# Changing a nanobody against a Peptidase A2 domain-containing protein

The target is a Peptidase A2 domain-containing protein from Bacillota.

Target sequence: MKIRLENGLPIVSLRIEYRDKKIELDNVLIDTGSSNTIIDADLAGDVGIEIDPIKGKAKRMYGVGGESELCYEQPVSRLKIDSKILEEFRLQLGITRETYGFDAILGSDYFISQKSIIDYKTYSIK

Starting nanobody, numbered sequentially along the chain: DVQLVESGGGLVQPGGSLRLSCAASESISPRKFMAWYRQGPGEQRELVAVIYSDGSPNYADSVKGRFTISRDNAKNMVYLLMSNLRPEDTAVYYCNRLPARPWGQGTQVTVSS

This is the structural model for those sequences.
């Protein structure tokens, strides 16, 4: 992934694939201060990830500074982000476009699970 | 922000029916989905139904076959038709999209003989 700085924030574009559908997300925030990855629920629905009343639940998530918000979290199998396949991933669905203006937020759970390197020297995620 | 106002709750006997209404302060047409949640006494808030802009719904197992969610984009309304009500359906019902948004006051449904 290539990092762009927008108002000093690290932004990436990425592809999400699920069950033979794919979408391009152009406004994704890199946020290691977030414990969890959140995709805008409307955009997730476009790739076939729909809100699941059976397997999902509301969860409180905490950011840096102790602020919290409620998100809807559900398990998603074989979620593909660019070239990386997440076999079992607890994805949060939010209103990130309405609330923050982002298509998604990549959190620590993604970077830890994928053993990624965030490289500000080359502006890339490896 | 869209304000959402729930109404239509009340006291009903087991086996009865109610229709809940959710009035939005702004157009719901651009919203891909709308949802109903409920919170019973001493319980966490749970999603009971979601309706997508194409009319497709998803339901919790506990209400499937008894509840029907619908939306009227022209009137900015979301509805929950509840049939064959059980005491376990006693809760405050909330209209929302996702838990991250502010909650309304909700509407109380009480199922009791």

All structures and outcomes here come from computed predictions of the interface; no affinity was measured.

## 1. F33→S

The first mutant changed F33, in the nanobody's CDR1, whose ring lay against the target's helical A41 and D42 and loop residue I51.

The modelled interface deteriorated sharply, and the starting design remained the parent, the best design so far and the basis for the next mutant. No reliable binding pose emerged. Serine is small and polar, so it probably left bare the nonpolar surface that the ring had covered.

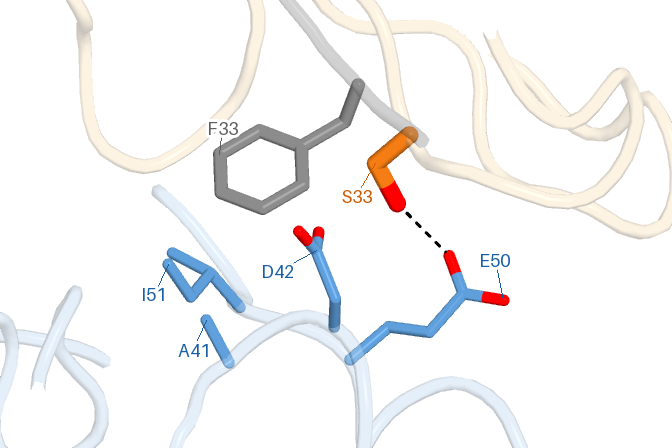
F33→S beside target residues A41, D42, E50 and I51, with the old side chain gray, the new one orange and the target's residues blue. In every panel, a dashed line is a polar contact in that particular model; only those that persist from model to model count as bonds in the text.

## 2. I28→L/P57→T/P99→S

Neither I28 in CDR1 nor P57 in CDR2 touched the target consistently. P99, in CDR3, rested on the target's strand residues A58, L70 and Y72.

Predicted binding improved, and this mutant became the parent. L28 and T57 made no lasting contact, and S99 only grazed target I95. Nanobody F33 gained target I95, nanobody L98 exchanged G94 for I51, and nanobody R101 left I95. Nanobody D1 also ceased to lie near the like-charged target E98. Removing two prolines may have let the loops settle differently, but no single change can be credited.

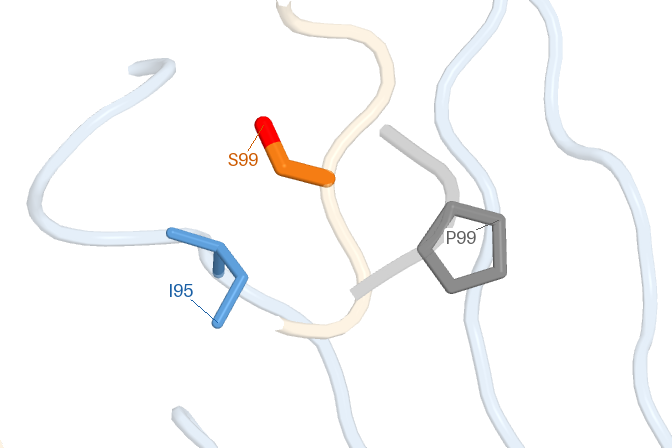
P99→S near target I95, with the old binder laid onto the new pose.

## 3. K32→F/Y52→M

In CDR1, K32 formed a salt bridge with target D46, lay against D42 and shared a backbone hydrogen bond with it. In CDR2, Y52 leaned on target E50 and hydrogen-bonded to the backbone of I51.

The result was a large loss in predicted binding, so the parent was kept. The mutant could not be placed with confidence. Phenylalanine cannot pair with an acid, and methionine lacks tyrosine's ring and hydroxyl; either loss, or both, could have been responsible.

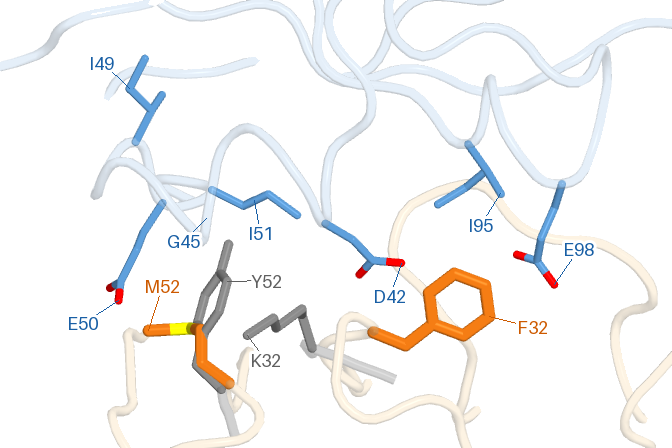
K32→F/Y52→M laid onto the earlier design's pose, with target residues including D42, E50 and I51.

## 4. R97→F/L98→I

Both changes fell in CDR3. R97 formed salt bridges with the target's D42 and E98, while nanobody L98 nestled against target I51, Y72 and I95.

The modelled interface deteriorated, and neither change was retained. F97 found no stable partner, and I98 touched target A41, I51 and Y72. Nanobody R31 picked up a salt bridge to D42, but the hydrogen bond from nanobody S56 to target E50 disappeared. Removing a positive charge from between acidic residues is a plausible cause, although isoleucine's different branching may also have mattered.

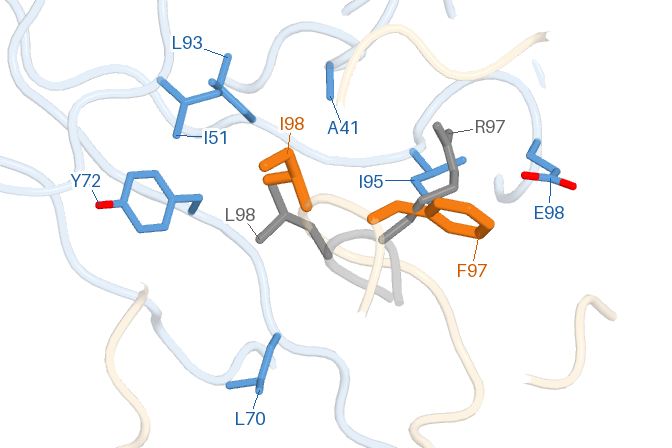
R97→F/L98→I with target residues including A41, I51, Y72, I95 and E98.

## 5. D54→S/L98→F

D54, in CDR2, sat close to target E50, which carries the same negative charge. Nanobody L98 again lay against target I51, Y72 and I95.

Predicted binding was essentially unchanged, and the parent stayed. S54 had no regular contact, while F98 spread across target A41, I51, L70, C71, Y72, L93 and G94. Nanobody R101 gained a salt bridge to target E67, and nanobody F33 lost I95. The broader contact brought no net benefit, though a pair of changes can hide opposing effects.

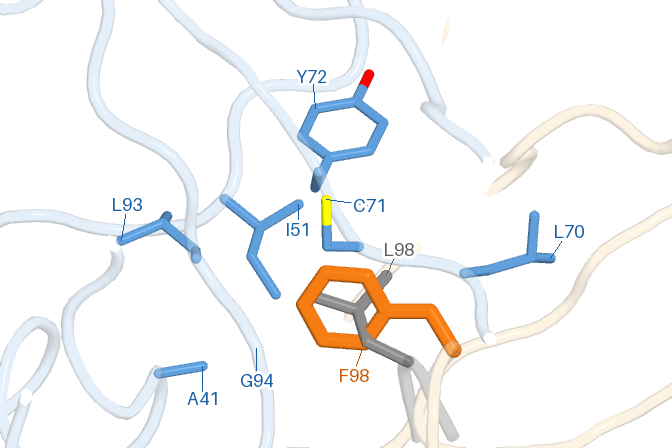
L98→F among target residues A41, I51, L70, C71, Y72, L93 and G94.

## 6. D54→S

This mutant changed only the CDR2 aspartate next to target E50.

On its own, the change improved predicted binding, and it was carried forward in a new parent. S54 merely brushed E50, so the gain probably came from relieving repulsion between like charges. The comparison with mutant 5 also suggests that F98 had cancelled this benefit despite touching more of the target.

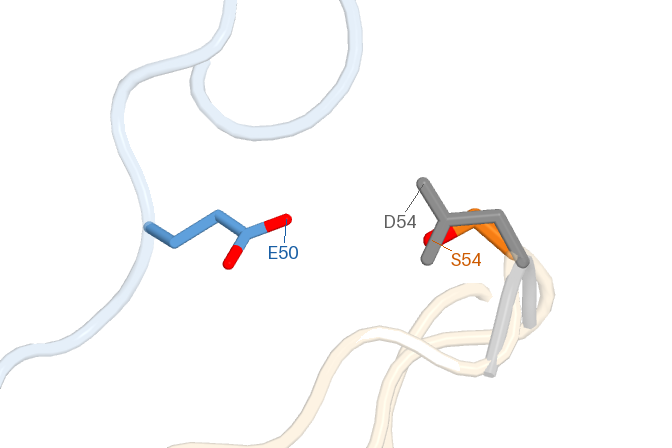
D54→S next to target E50.

## 7. R31→K/F33→E

In CDR1, R31 made a salt bridge with target E98, and F33 covered target A41, D42, I51 and I95.

Predicted binding fell steeply, and the mutant was set aside. It had no dependable pose. Lysine preserved the charge at 31, whereas glutamate at 33 would bring an acid up to D42 and a largely nonpolar patch. That makes E33 the likelier culprit, though the two changes were not separated.

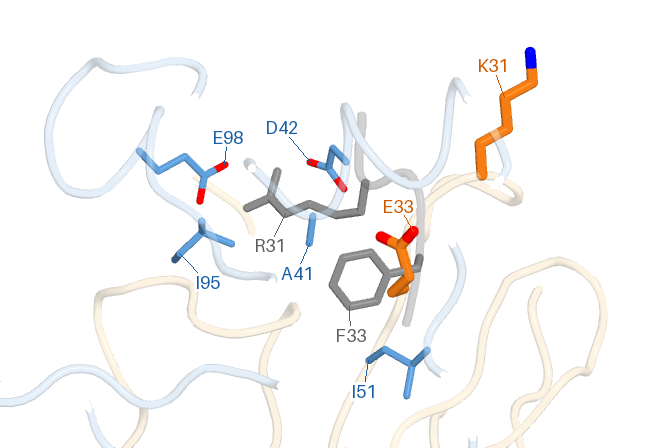
R31→K/F33→E with target residues A41, D42, I51, I95 and E98.

## 8. R31→H/Y52→K

Here R31, the partner of target E98, was changed along with Y52, which lay along target E50 and bonded to the I51 backbone.

The parent was retained because the modelled interface deteriorated severely. No convincing pose was found. Histidine is shorter than arginine and mostly neutral, so it would probably replace the salt bridge poorly. Lysine at 52 might in principle pair with E50, but it offers no flat ring to lay against the loop.

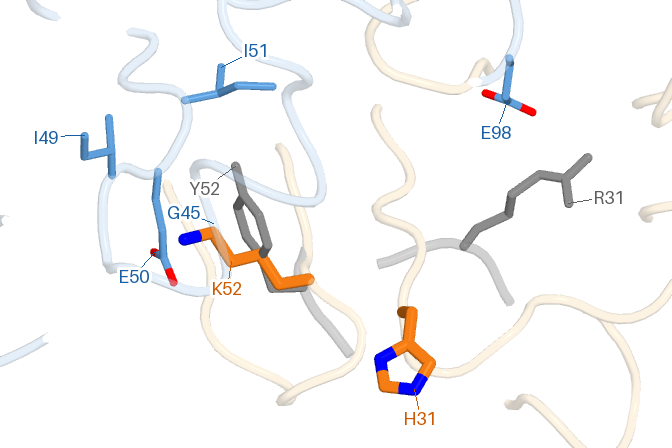
R31→H/Y52→K laid onto the earlier design's pose, with target residues including E50, I51 and E98.

## 9. F33→M

Methionine replaced the CDR1 ring that contacted target A41, D42, I51 and I95.

The modelled interface held about level, leaving the parent in place. M33 kept the contact with I51 and shared a backbone hydrogen bond with D42. Set beside the serine mutant, this suggests that position 33 needed a sizeable hydrophobic side chain, but not necessarily an aromatic one.

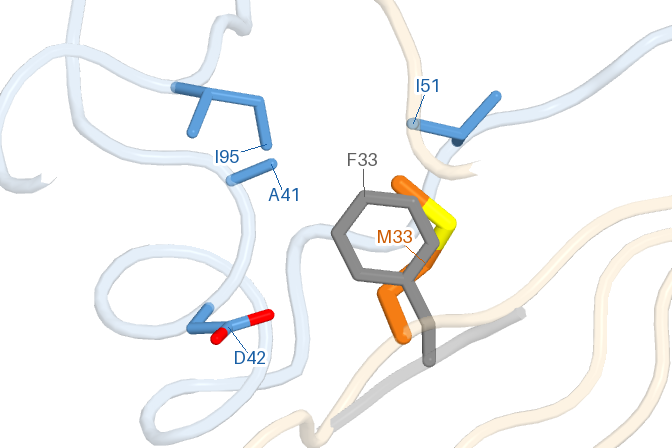
F33→M with target residues A41, D42, I51 and I95.

## 10. F33→N/Y52→S/S99→A

This mutant altered every CDR. F33 sat on the target patch around I51, and Y52 held the E50–I51 loop. S99, in this parent, touched target L70 and hydrogen-bonded to its backbone.

Predicted binding was greatly reduced, and none of the changes was kept. The pose could not be established. Replacing both aromatic residues with small polar ones probably stripped away much of the packing around I51, and any effect of alanine at 99 could not be distinguished.

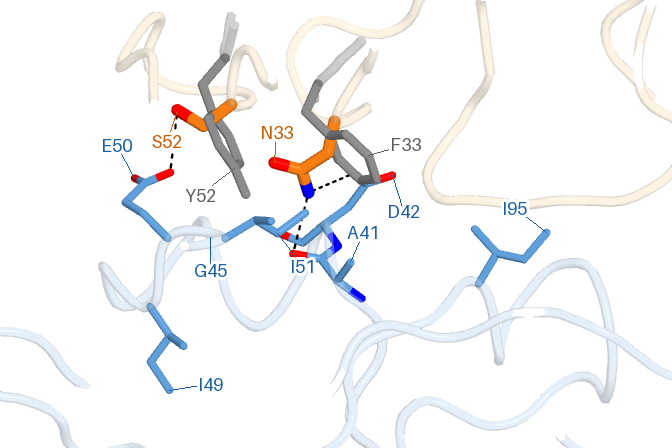
F33→N/Y52→S with target residues including A41, D42, E50, I51 and I95.

## 11. F33→Y/S99→M

The changes added a hydroxyl to the ring facing target A41, D42, I51 and I95, and replaced the CDR3 serine bonded to target L70.

There was no appreciable change in predicted binding, so the parent stood. Y33 retained A41, D42 and I51, and M99 reached target A58, L70, C71 and Y72. Both position 33 and nanobody L98 lost I95. These larger side chains appeared to be tolerated together, perhaps because new packing balanced the lost contacts.

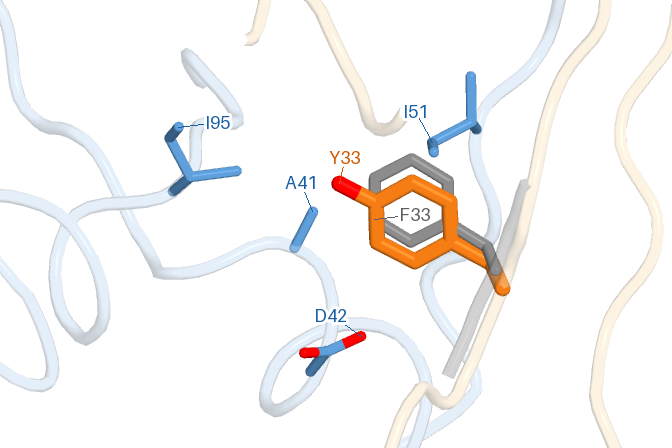
F33→Y with target residues A41, D42, I51 and I95.

## 12. R31→Y/F33→N/S99→N

In the parent, R31 paired with target E98, F33 covered I51 and its surroundings, and S99 bonded to the L70 backbone.

A large deterioration of the modelled interface followed, and the parent was unaltered. No trustworthy pose remained to inspect. The mutant had lost both a positive charge and a hydrophobic ring from CDR1. N33 fitted the pattern of small polar residues faring poorly there, but it was never tested alone.

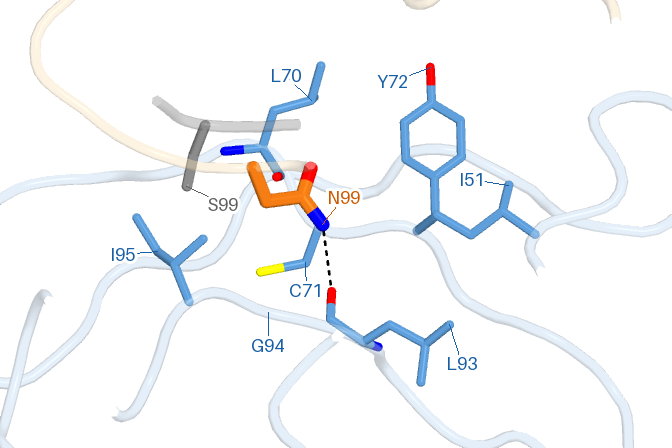
S99→N with target residues including L70, C71 and Y72.

## 13. A100→I

A100, in CDR3, made only glancing contact with target I95.

Predicted binding stayed about the same, and the change was not adopted. I100 lay against target E69 and L70. These contacts may have been too peripheral or too exposed to solvent for the extra hydrophobic bulk to matter.

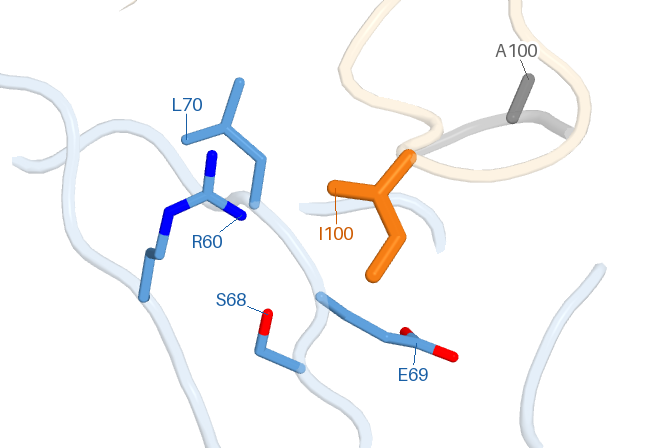
A100→I near target R60, S68, E69 and L70, with the old binder laid onto the new pose.

## 14. F33→M/S99→F

F33 contacted target A41, D42, I51 and I95, while S99 touched L70 and bonded to its backbone.

The modelled interface improved, and both changes passed into the new parent. M33 again touched I51 and shared a backbone hydrogen bond with D42. F99 lay across target A58, L70 and Y72, the surface that the original proline had occupied. Nanobody K32 added packing against target D46, while nanobody N58 lost its contact with P53.

Because M33 alone had been neutral in the same parent, the gain probably came from F99, by itself or in concert with M33. A broad, rigid ring may cover those nonpolar strand residues especially well.

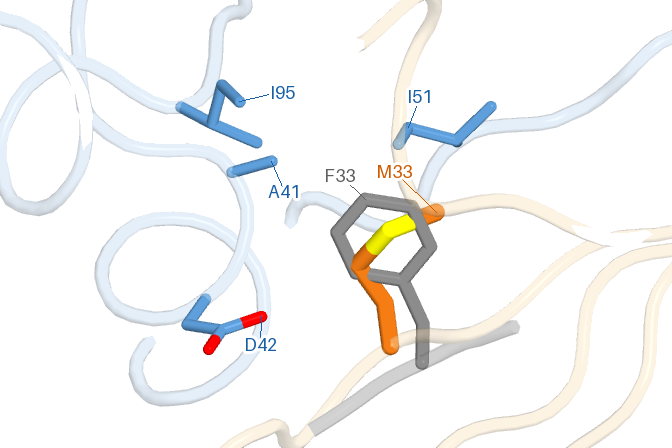
F33→M with target residues A41, D42, I51 and I95.

## 15. R31→I/Y52→S

The changes removed the arginine paired with target E98 and the tyrosine that lay on E50 and bonded to the I51 backbone.

Predicted binding dropped markedly, so mutant 14 remained the parent. I31 scarcely reached target D42, while S52 hydrogen-bonded to E50 and touched I51. The whole pose shifted: nanobody L47 and V50 left target P53, and M33 lost its bond to D42. Nanobody K32, Y37 and Q44 instead met target G45, L70 and R60, respectively. The original side chains had probably helped to fix the nanobody's orientation.

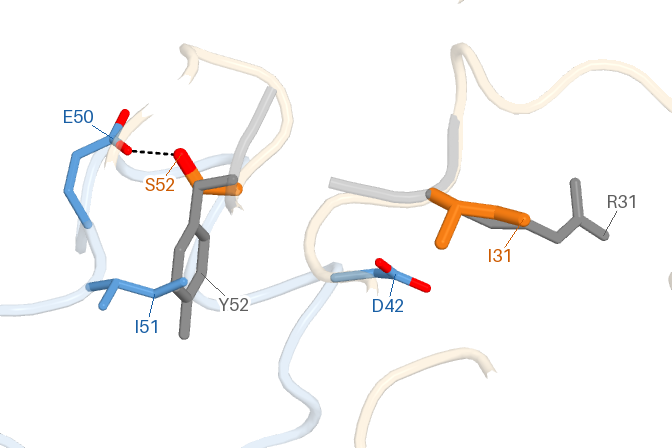
R31→I/Y52→S near target D42, E50 and I51, with the old binder laid onto the new pose.

## 16. P30→R/L98→F/F99→S

P30, in CDR1, lightly touched target D42. In CDR3, L98 contacted target I51, Y72, L93 and G94, and F99 covered A58, L70 and Y72.

The modelled interface deteriorated greatly, and the changes were discarded. R30 only skimmed D42 and formed no salt bridge. F98 added C71 to the leucine's contacts, but S99 retained only L70. Nanobody V50 lost target P53, and R97 lost I95. Uncovering the strand surface probably contributed, though the changes could not be weighed individually.

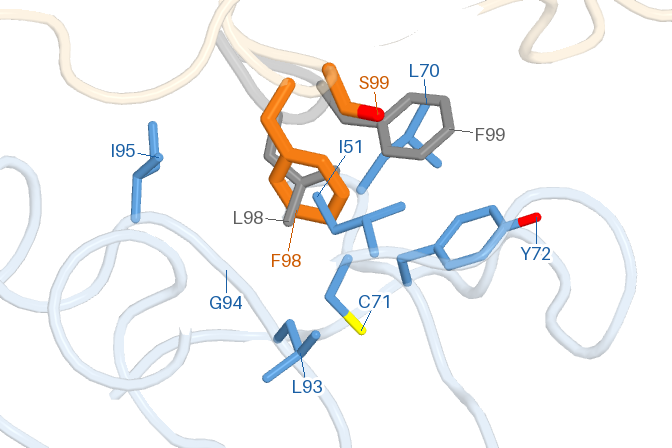
L98→F/F99→S with target residues including I51, L70, C71, Y72, L93 and G94.

## 17. L98→F/F99→S

The same CDR3 changes were made with P30 left intact, replacing the leucine against target I51, Y72, L93 and G94 and the ring over A58, L70 and Y72.

Predicted binding was reduced, though less than in mutant 16, and the parent was kept. F98 touched I51, C71 and Y72, while S99 touched L70 and bonded to its backbone. Nanobody R97 again lost I95. A ring at 98 apparently could not substitute for one at 99. The milder loss also suggests that R30 had been harmful, perhaps because proline helped to shape CDR1.

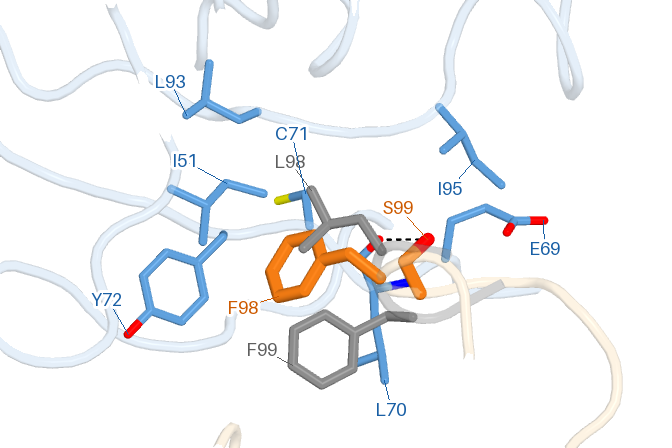
L98→F/F99→S with target residues including I51, L70, C71 and Y72.

## 18. Y52→S

This mutant changed only the CDR2 tyrosine that rested on target E50 and hydrogen-bonded to the I51 backbone.

Predicted binding was drastically reduced, and the parent stayed. The mutant had no credible pose. Losing Y52 was thus enough by itself to disrupt the model, probably because serine cannot match its reach or its packing against the loop. The same loss may have contributed in mutants 3, 8, 10 and 15.

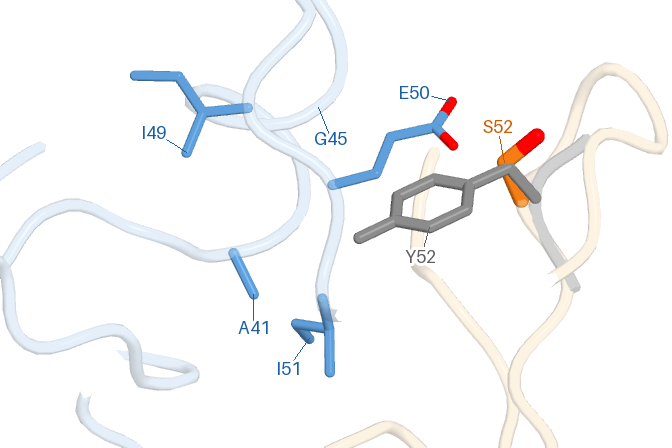
Y52→S laid onto the earlier design's pose, with target residues A41, G45, I49, E50 and I51.

## The final design and what the target favors

Mutant 14 was the best design overall, differing from the start by I28→L/F33→M/D54→S/P57→T/P99→F. Its interface was modelled with confidence, and its predicted binding was far better than that of the starting nanobody.

Final sequence: DVQLVESGGGLVQPGGSLRLSCAASESLSPRKMMAWYRQGPGEQRELVAVIYSSGSTNYADSVKGRFTISRDNAKNMVYLLMSNLRPEDTAVYYCNRLFARPWGQGTQVTVSS

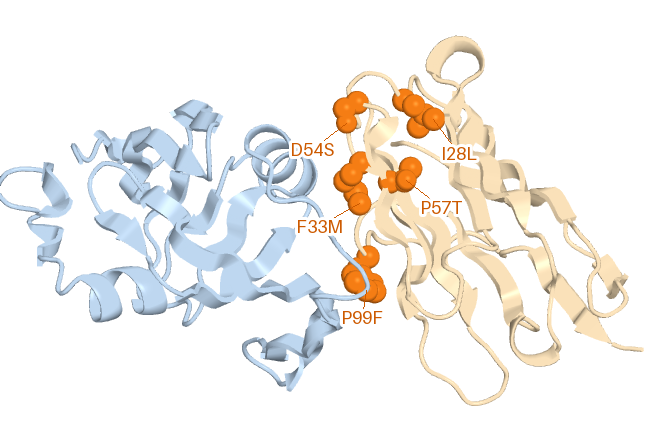
The whole final complex, with the target pale blue, the binder pale orange and the side chains that differ from the start shown as orange spheres.

The predictions favor a binder that grips the target's E50–I54 loop. Tyrosine at nanobody position 52 was central, since every mutant lacking it fared far worse. Nanobody S56 and N58 supplied hydrogen bonds to the loop, and L47, V50 and D61 lay against it, although none of these was varied. Beside target E50, neutral serine at nanobody position 54 was preferable to aspartate.

They also favor hydrophobic cover for target I51 and the nearby strands. Nanobody position 33 accepted phenylalanine, methionine or, in combination, tyrosine. Leucine suited position 98, where a larger ring brought no benefit, and phenylalanine at 99, over target A58, L70 and Y72, gave the best result alongside M33.

The target's helical acids D42, D46 and E98 appear to call for positive partners, provided by nanobody R31, K32 and R97, though none of these was changed alone. The predictions argue against removing those charges, placing an acid near target E50, putting a small polar or acidic residue at nanobody position 33, or exchanging P30 for arginine. Added bulk is not favored merely because it touches more of the target.